The target is a bacterial plasmid stabilization protein.

Target sequence: MFQLIFTESYFKKEKTFLKKHNELTDKYKNILKLLELNPNHPSLKLHKLQGKFQDKYAISLTYSYRILLSFAVVENEILLIDIGNHEDVY

Starting antibody Fv, numbered sequentially along each chain: VH: EVKLEESGGGLVQPGGSMKLSCVASGIFFFGLPMSWVRQSPEKGLEWVAEIERPLFGGATHYAASVKGRFTISRDDSKSSVYLQMNNLRPEDTGIYYCTTVVSLYARVNYWGQGTSLTVSS VL: DIVLTQSPASLAVSLGQRATISCRASESVEEYGVNLLNWFQQRPGQPPKLLIYAASKLASGVPARFSGSGSGTDFSLNIHPMEEDDTAMYFCQQILKKPFTFGGGTKLEIK

Predicted complex (target, then binder):
Amino acid sequence: MFQLIFTESYFKKEKTFLKKHNELTDKYKNILKLLELNPNHPSLKLHKLQGKFQDKYAISLTYSYRILLSFAVVENEILLIDIGNHEDVY
Amino acid sequence: EVKLEESGGGLVQPGGSMKLSCVASGIFFFGLPMSWVRQSPEKGLEWVAEIERPLFGGATHYAASVKGRFTISRDDSKSSVYLQMNNLRPEDTGIYYCTTVVSLYARVNYWGQGTSLTVSS
Amino acid sequence: DIVLTQSPASLAVSLGQRATISCRASESVEEYGVNLLNWFQQRPGQPPKLLIYAASKLASGVPARFSGSGSGTDFSLNIHPMEEDDTAMYFCQQILKKPFTFGGGTKLEIK
């Protein structure tokens, strides 16, 4: 079980994203719940990124939308970094 | 350091009203769900009400014993959560705690010191 | 509502011995392989403090002499060795579904 770490920056991105995509609010809630309970659950499609995002990971919110994250130095913590279209996040 | 401070308790007659306040500091209040829990010798700890994150629509949830009489609300600009209590009954007597979680599923949990409410003739 | 039944209501334990407190839920509190059950300590004159989350995981700053076990509907809090500062009320809580109900509490004291 992991603790999700929310920064002020991520809260702003989260707010902006869900203002545009309010129909995704319930799905987003469920994805955060699942991420905290089991980040390796197949539905999240957790994968490591390359290039300028080395040591960062992404999970799927939908086919088009991703959440960017990293695992903190302290065990069992997940830093939420960004949310958006996979073309804009990557 | 996270700090929750409740206020507004006191003595009130049955059928009366009271408004409790809780001020949060040291956390991102607007990003967390907030709750009220009460405690009495007869009933122990009872979850009373919750207000969800504003981002999730700020939905409110109530224990059956207070639904229709109590209203939870929040004011993010003041880092505050409120409990409006109407048509108070003797069984509403207790210590009222404001509480929050740092994670979504109670991994880290903060409580205020509580404010006392007595409903008596 | 999920009903949590704690036992015993009161327990006296000698210093250095083991205290065991039970919590039984009226239905499973497990979701995605996680038991959504907390344990709280409440010392006299203080608000409750989280000891155990997810049935078995220690909250930050809680000494290792506290431990939680169980799954589904049957849970235990263990304190070993018992120390003077452990005199308190202990509560279980489920967070699977609202209302997030508590057990009736167990008063623990030094024998």
């Amino acid at each position: 079980m992991f603790q999700l770490i929310f920064t002020e920056s991520y809260f702003k991105k989260e707010k902006t994203f869900l203002k545009k995509h309010n129909e995704l609010t319930d799905k987003y809630k469920n994805i955060l719940k699942l991420l905290e309970l089991n980040p390796n659950h197949p539905s999240l499609k957790l994968h490591k990124l390359q290039g300028k995002f080395q040591d960062k990971y992404a999970i799927s919110l939908t086919y088009s939308y991703r959440i960017l994250l990293s695992f903190a130095v302290v065990e069992n913590e997940i830093l939420l970094i960004d949310i958006g279209n996979h073309e804009d996040v990557y | 350091e996270v700090k929750l401070e409740e206020s507004g308790g006191g003595l009130v007659q049955p059928g009366g009203s009271m408004k409790l306040s809780c001020v949060a500091s040291g956390i991102f209040f607007f990003g967390l769900p907030m709750s009220w829990v009460r405690q009495s010798p007869e009933k122990g700890l009872e979850w009373v009400a919750e207000i969800e994150r504003p981002l999730f629509g700020g939905a409110t949830h109530y224990a059956a014993s207070v639904k229709g009489r109590f209203t939870i609300s929040r004011d993010d600009s003041k880092s505050s959560v409120y409990l409006q209590m109407n048509n108070l009954r003797p069984e509403d007597t207790g210590i009222y705690y404001c509480t929050t979680v740092v994670s979504l599923y109670a991994r880290v949990n903060y409580w205020g010191q509580g404010t006392s409410l007595t409903v008596s003739s | 509502d999920i009903v949590l039944t704690q036992s015993p209501a009161s327990l006296a334990v000698s210093l250095g011995q083991r205290a065991t407190i039970s919590c039984r839920a009226s239905e499973s509190v497990e979701e995605y392989g996680v038991n959504l059950l907390n344990w709280f300590q409440q010392r006299p004159g203080q608000p409750p403090k989280l000891l155990i989350y997810a049935a078995s995981k220690l909250a930050s700053g809680v000494p290792a002499r506290f431990s939680g076990s169980g799954s589904g509907t049957d849970f235990s809090l263990n304190i070993h060795p018992m120390e003077e500062d452990d005199t308190a009320m202990y509560f279980c809580q489920q967070i699977l579904k609202k209302p997030f109900t508590f057990g009736g509490g167990t008063k623990l004291e030094i024998k």

All structures and binding outcomes described here are computed predictions, not measurements.

## Round 1: Heavy CDR-H1 and CDR-H3

With heavy F30A, G31R and L104W, the design comes out ahead of the start in the prediction and becomes the current lead. Heavy A30 rests against target F11, which the phenylalanine only grazed. Heavy R31 lies along target F6 and F11 and forms a salt bridge with E14. Heavy W104 keeps the leucine's contact with target L32, spreads across K29 and K33, and adds a backbone hydrogen bond to E36.

The wider packing probably outweighs the loss of salt bridges from heavy E52 and R53, though no single mutation can be credited.

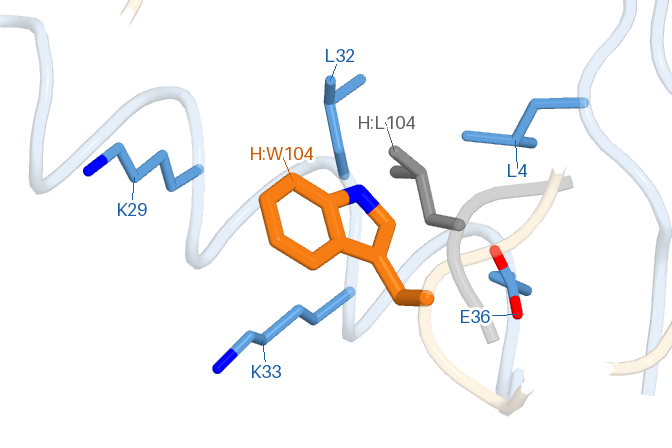
Heavy L104W beside target K29, L32, K33 and E36, with the old side chain gray, the new one orange and the target blue. Here and below, any dashes link polar atoms that lie close in one sampled model; only those that persist from model to model count as bonds in the text.

## Round 2: Conservative exchanges

Heavy L55V and A106S with light V34T finish level with the current lead, which stays. Heavy V55 meets target E14, K15 and L18 as leucine does, light T34 keeps target M1 and L37, and heavy S106 merely brushes target E36. The edited sites seem to offer much the same fit.

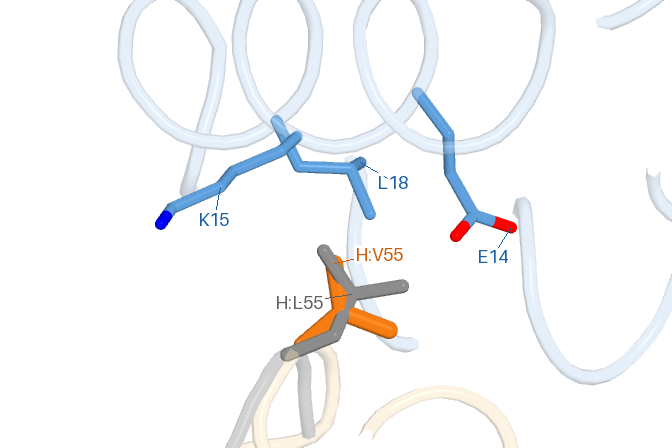
Heavy L55V with target E14, K15 and L18.

## Round 3: Heavy 28 and 102

Heavy F28Y and V102L come out behind and are dropped. Heavy F28 sits against target T7, E8 and F11, whereas tyrosine only skims E8, and nearby heavy R31 loses its salt bridge. Heavy L102 gives up a faint contact with target Q3. The added hydroxyl may unsettle CDR-H1, but the leucine could also contribute.

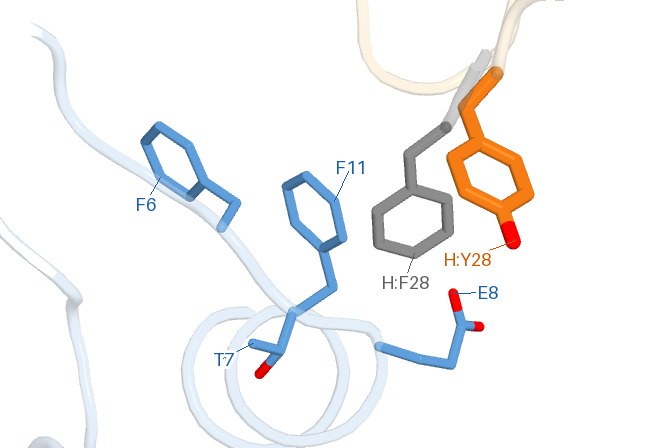
Heavy F28Y with target T7, E8 and F11.

## Round 4: Light 31

Light E31L alone puts the design far behind the current lead. The glutamate only grazes target K33, yet the leucine variant cannot be placed reliably on the target. An acid near that lysine may help orient the loop, although so slight a contact does not explain the size of the drop.

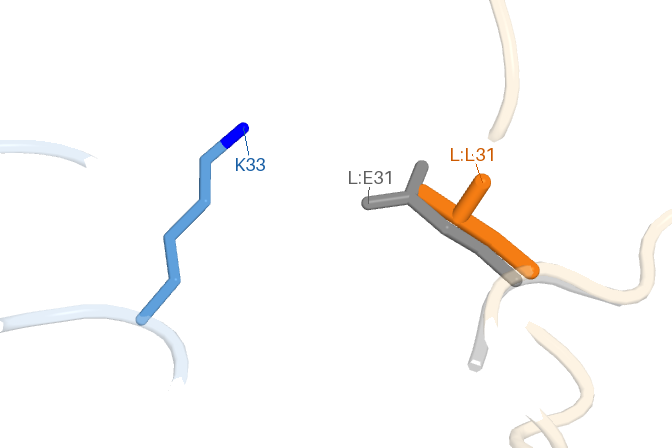
Light E31L, laid onto the earlier design's pose, near target K33.

## Round 5: Heavy 55, 56 and 105

The prediction places heavy L55Y, F56Y and Y105K far behind. In the current lead, heavy L55 and F56 cover helical surface that includes target L18 and Y28, while heavy Y105 spans target M1, K33, E36 and L37. The variant has no dependable binding geometry, so crowding by the new tyrosines and repulsion between the lysine and target K33 remain conjectures.

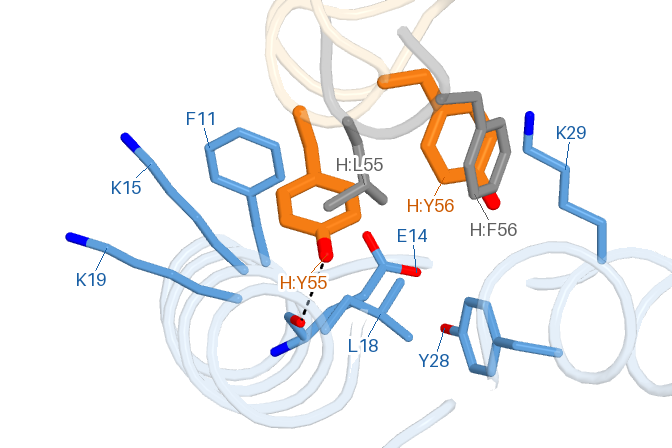
Heavy L55Y and F56Y with target E14, K15, L18, Y28 and K29.

## Round 6: Heavy 56, light 53 and 54

Heavy F56Q with light Y53M and A54M falls far behind, and the current lead stands. The mutations remove the heavy-chain ring lying on target L18, T25, Y28 and K29, and alter framework and CDR-L2 residues that meet target M1. Lost aromatic packing is a plausible cause, but the modelled complex is too uncertain to show it.

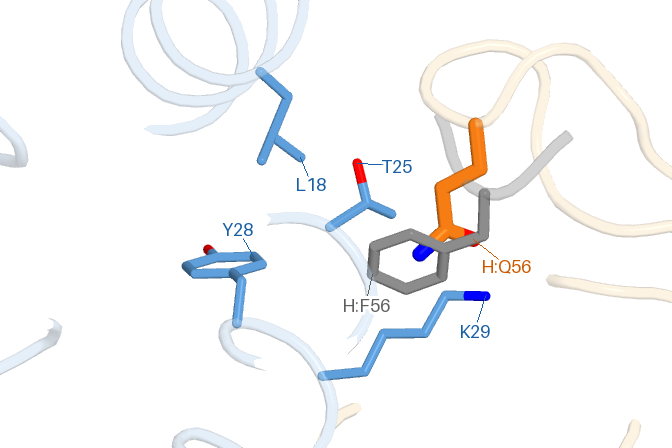
Heavy F56Q with target L18, T25, Y28 and K29.

## Round 7: Heavy 55 and 108

Pairing heavy L55R with V108L leaves the design far behind, with no clear placement on the target. Heavy V108 has only a glancing contact with target Q3, while heavy L55 lies against target E14, K15 and L18. Arginine may be poorly suited beside that lysine and leucine, though its effect is not isolated.

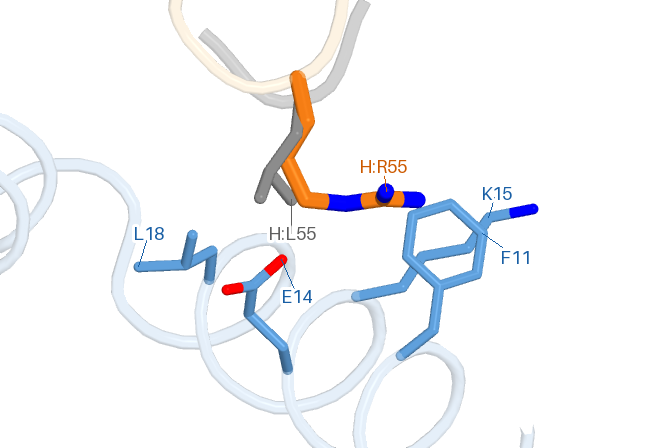
Heavy L55R with target E14, K15 and L18.

## Round 8: Heavy 103 and 106

Heavy S103G and A106S come out ahead in the prediction, and both join the current lead. Where alanine had no lasting contact, heavy S106 hydrogen-bonds to target Q3 and makes a backbone hydrogen bond to E36. Heavy 103 still only brushes target E36, and heavy E52 regains its salt bridge with target K29.

The same serine made neither hydrogen bond in round 2, which suggests that the glycine lets the loop settle into a more useful shape.

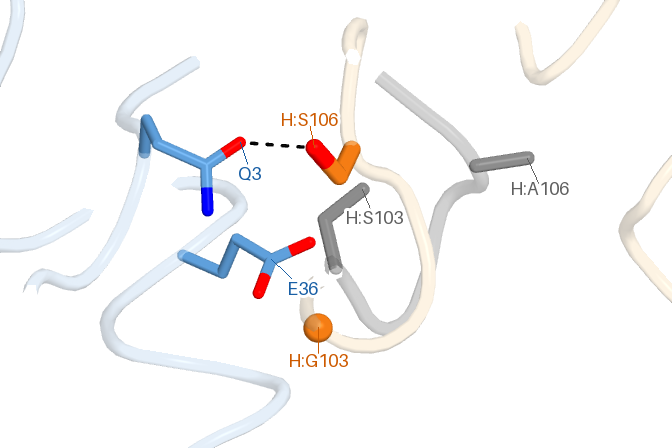
Heavy S103G and A106S with target Q3 and E36.

## Round 9: Tyrosines in CDR-H3

Heavy V102Y and S106Y land far behind the current lead. They replace a valine at the edge of target Q3 and the serine bonded to Q3 and E36, and no trustworthy complex emerges. There may be too little room here for such large rings.

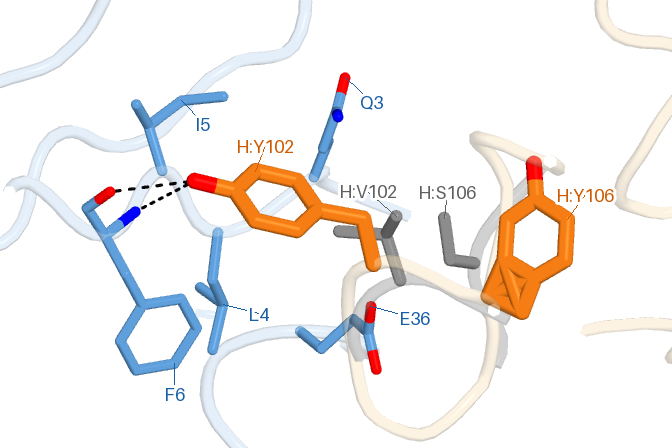
Heavy V102Y and S106Y with target Q3, L4 and E36.

## Round 10: Smaller side chains in both chains

Heavy V102G with light Y32T and Y53H comes out behind and is set aside. Light Y32 reaches target L34, L37 and H41, but threonine retains only L34. Light H53 scarcely meets target M1, and heavy G102 loses touch with the target. Heavy W104 also loses part of its packing and its backbone hydrogen bond, so the trimming appears to loosen other parts of the interface.

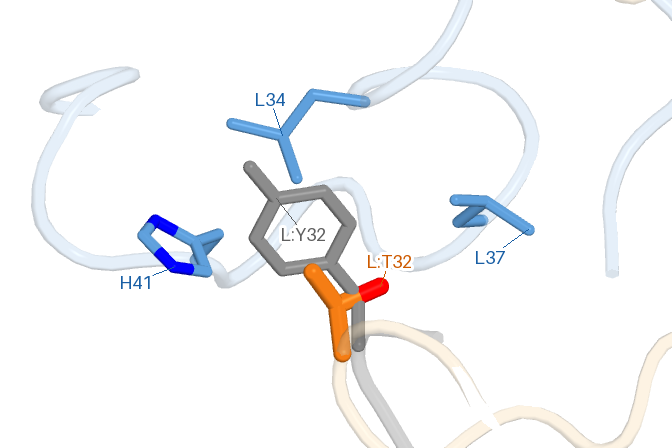
Light Y32T with target L34, L37 and H41.

## Round 11: Heavy 107

On its own, heavy R107G moves ahead in the prediction and is carried forward. The arginine's salt bridge with target E75 disappears, as does the hydrogen bond from heavy S106 to target Q3, and glycine makes no stable contact. However, heavy F28 and A30 both return to target F11. A smaller, more flexible residue in CDR-H3 may let CDR-H1 seat better on this hydrophobic patch.

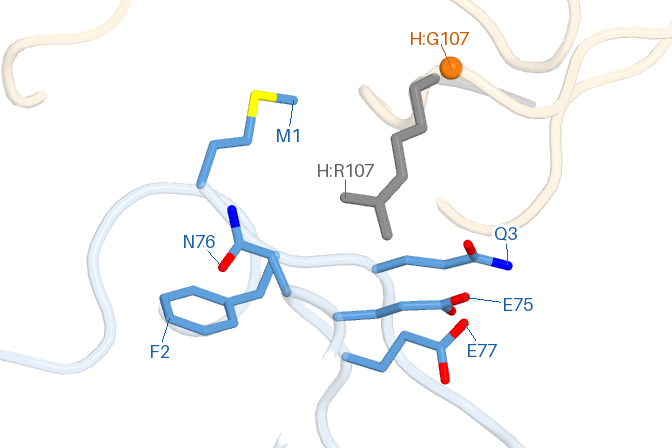
Heavy R107G with target Q3, E75 and N76.

## Round 12: Heavy 105

Heavy Y105W falls behind, so tyrosine stays. Tryptophan covers the same target residues, M1, K33, E36 and L37, but the backbone hydrogen bond to E36 gives way to a bond with the backbone of K33. Light Y32 also loses target H41. The larger ring seems to shift an already good fit.

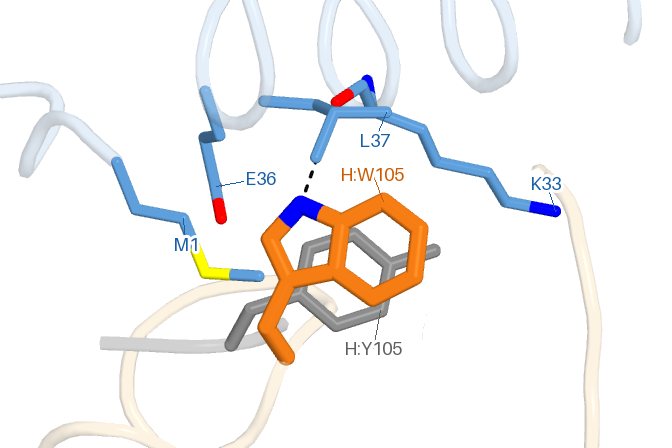
Heavy Y105W with target M1, K33, E36 and L37.

## Round 13: CDR-H2 and CDR-L2

Heavy P54E and L55V with light K57S draw roughly level and are not adopted. Heavy 54 has no settled contact in either form, heavy V55 keeps target E14 and L18 while losing K15, and light S57 drops a marginal contact with target M1. Heavy R53 regains its salt bridge with target E14, perhaps offsetting these small losses.

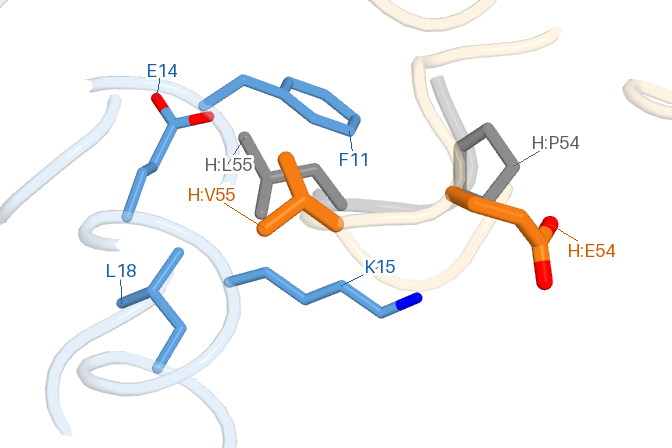
Heavy P54E and L55V with target E14, K15 and L18.

## Round 14: Heavy 58 and 102, light 34

Heavy G58Y and V102L with light V34T come out far behind the current lead. Heavy 58 remains unengaged and light T34 keeps target L37. Heavy L102 loses the valine's slight contacts with target Q3, L4 and E36, and heavy A30 leaves target F11. These modest changes do not account for so large a setback.

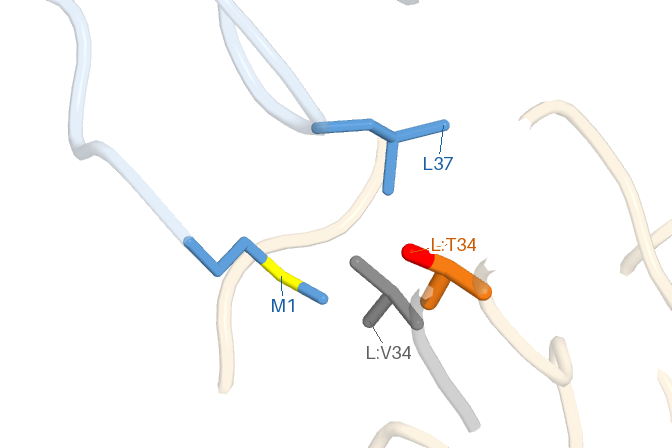
Light V34T with target M1 and L37.

## Round 15: Heavy 57 and light 34

The prediction for heavy G57K with light V34T is about even, leaving the current lead in place. Heavy K57 makes a new contact with target T25, and light T34 adds a hydrogen bond to the backbone of target L37. These gains may be cancelled as heavy F28 loses target E8 and heavy A30 loses target F11.

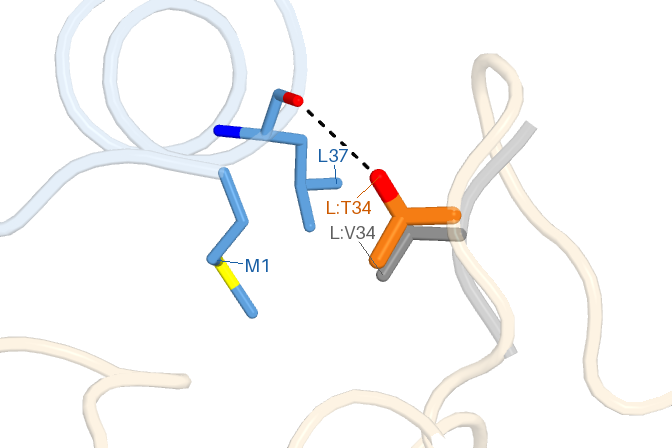
Light V34T beside target M1 and L37.

## Round 16: Light 34

Light V34T by itself finishes level, and valine is retained. Both side chains rest on target L37, so their shared branched shape may matter more than polarity. This also points to the heavy-chain mutations as the likelier cause of the drop in round 14.

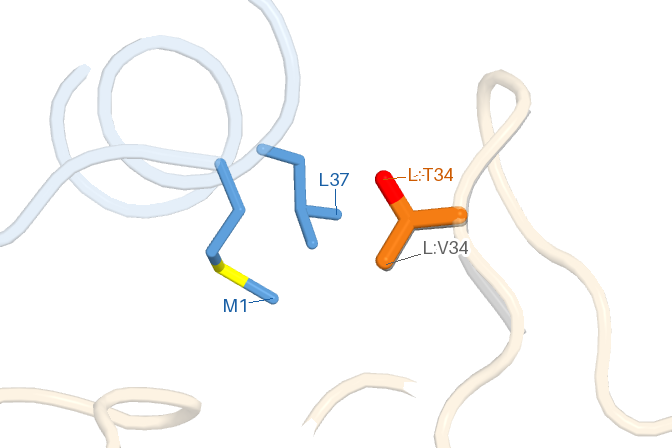
Light V34T near target M1 and L37.

## Round 17: Heavy 105 and 108, light 31

Heavy Y105G and V108T with light E31D end up far behind and are discarded. Heavy G105 preserves the backbone hydrogen bond to target E36 but loses all the ring's packing, and heavy W104 slips off target L32. Heavy T108 no longer grazes target Q3. Light D31 gains a salt bridge with target K33, which apparently cannot make up for the lost packing.

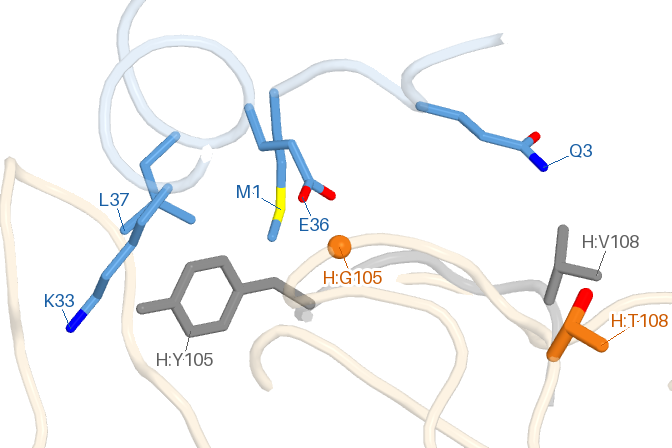
Heavy Y105G and V108T with target M1, Q3, K33, E36 and L37.

## What the target favors

The best design is the lead from round 11, carrying heavy F30A, G31R, S103G, L104W, A106S and R107G with an unchanged light chain. It comes out far ahead of the start in the prediction, with moderate confidence in its modelled interface.

Final design: VH: EVKLEESGGGLVQPGGSMKLSCVASGIFFARLPMSWVRQSPEKGLEWVAEIERPLFGGATHYAASVKGRFTISRDDSKSSVYLQMNNLRPEDTGIYYCTTVVGWYSGVNYWGQGTSLTVSS VL: DIVLTQSPASLAVSLGQRATISCRASESVEEYGVNLLNWFQQRPGQPPKLLIYAASKLASGVPARFSGSGSGTDFSLNIHPMEEDDTAMYFCQQILKKPFTFGGGTKLEIK

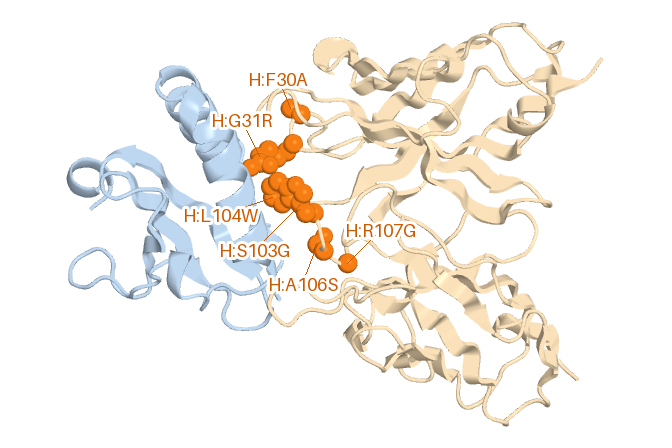
The whole final complex, with the target pale blue, the binder pale orange and side chains that differ from the start as orange spheres.

The predictions favor aromatic packing along the target helix from Y28 to L37, supplied by heavy F56, W104 and Y105 and light Y32, together with backbone hydrogen bonds from heavy 104 to 106 to target E36. Around target F11 and E14, they favor phenylalanine at heavy 28 and the pairing of a small heavy 30 with arginine at heavy 31. Heavy 55 suits a branched aliphatic residue, light 34 accepts valine or threonine, and acids at heavy 52 and light 31 complement the target's lysines.

In CDR-H3, the preferred pattern surrounds the aromatic pair with small residues: glycine at heavy 103 and 107 and serine at 106. The clearest things to avoid are leucine at light 31 and tryptophan at heavy 105. Designs that replace heavy V102, put tyrosine or arginine at heavy 55, or strip away the main aromatic rings also fall behind, although those changes are tested only in combination. An extra salt bridge appears to be a poor trade for well-seated packing.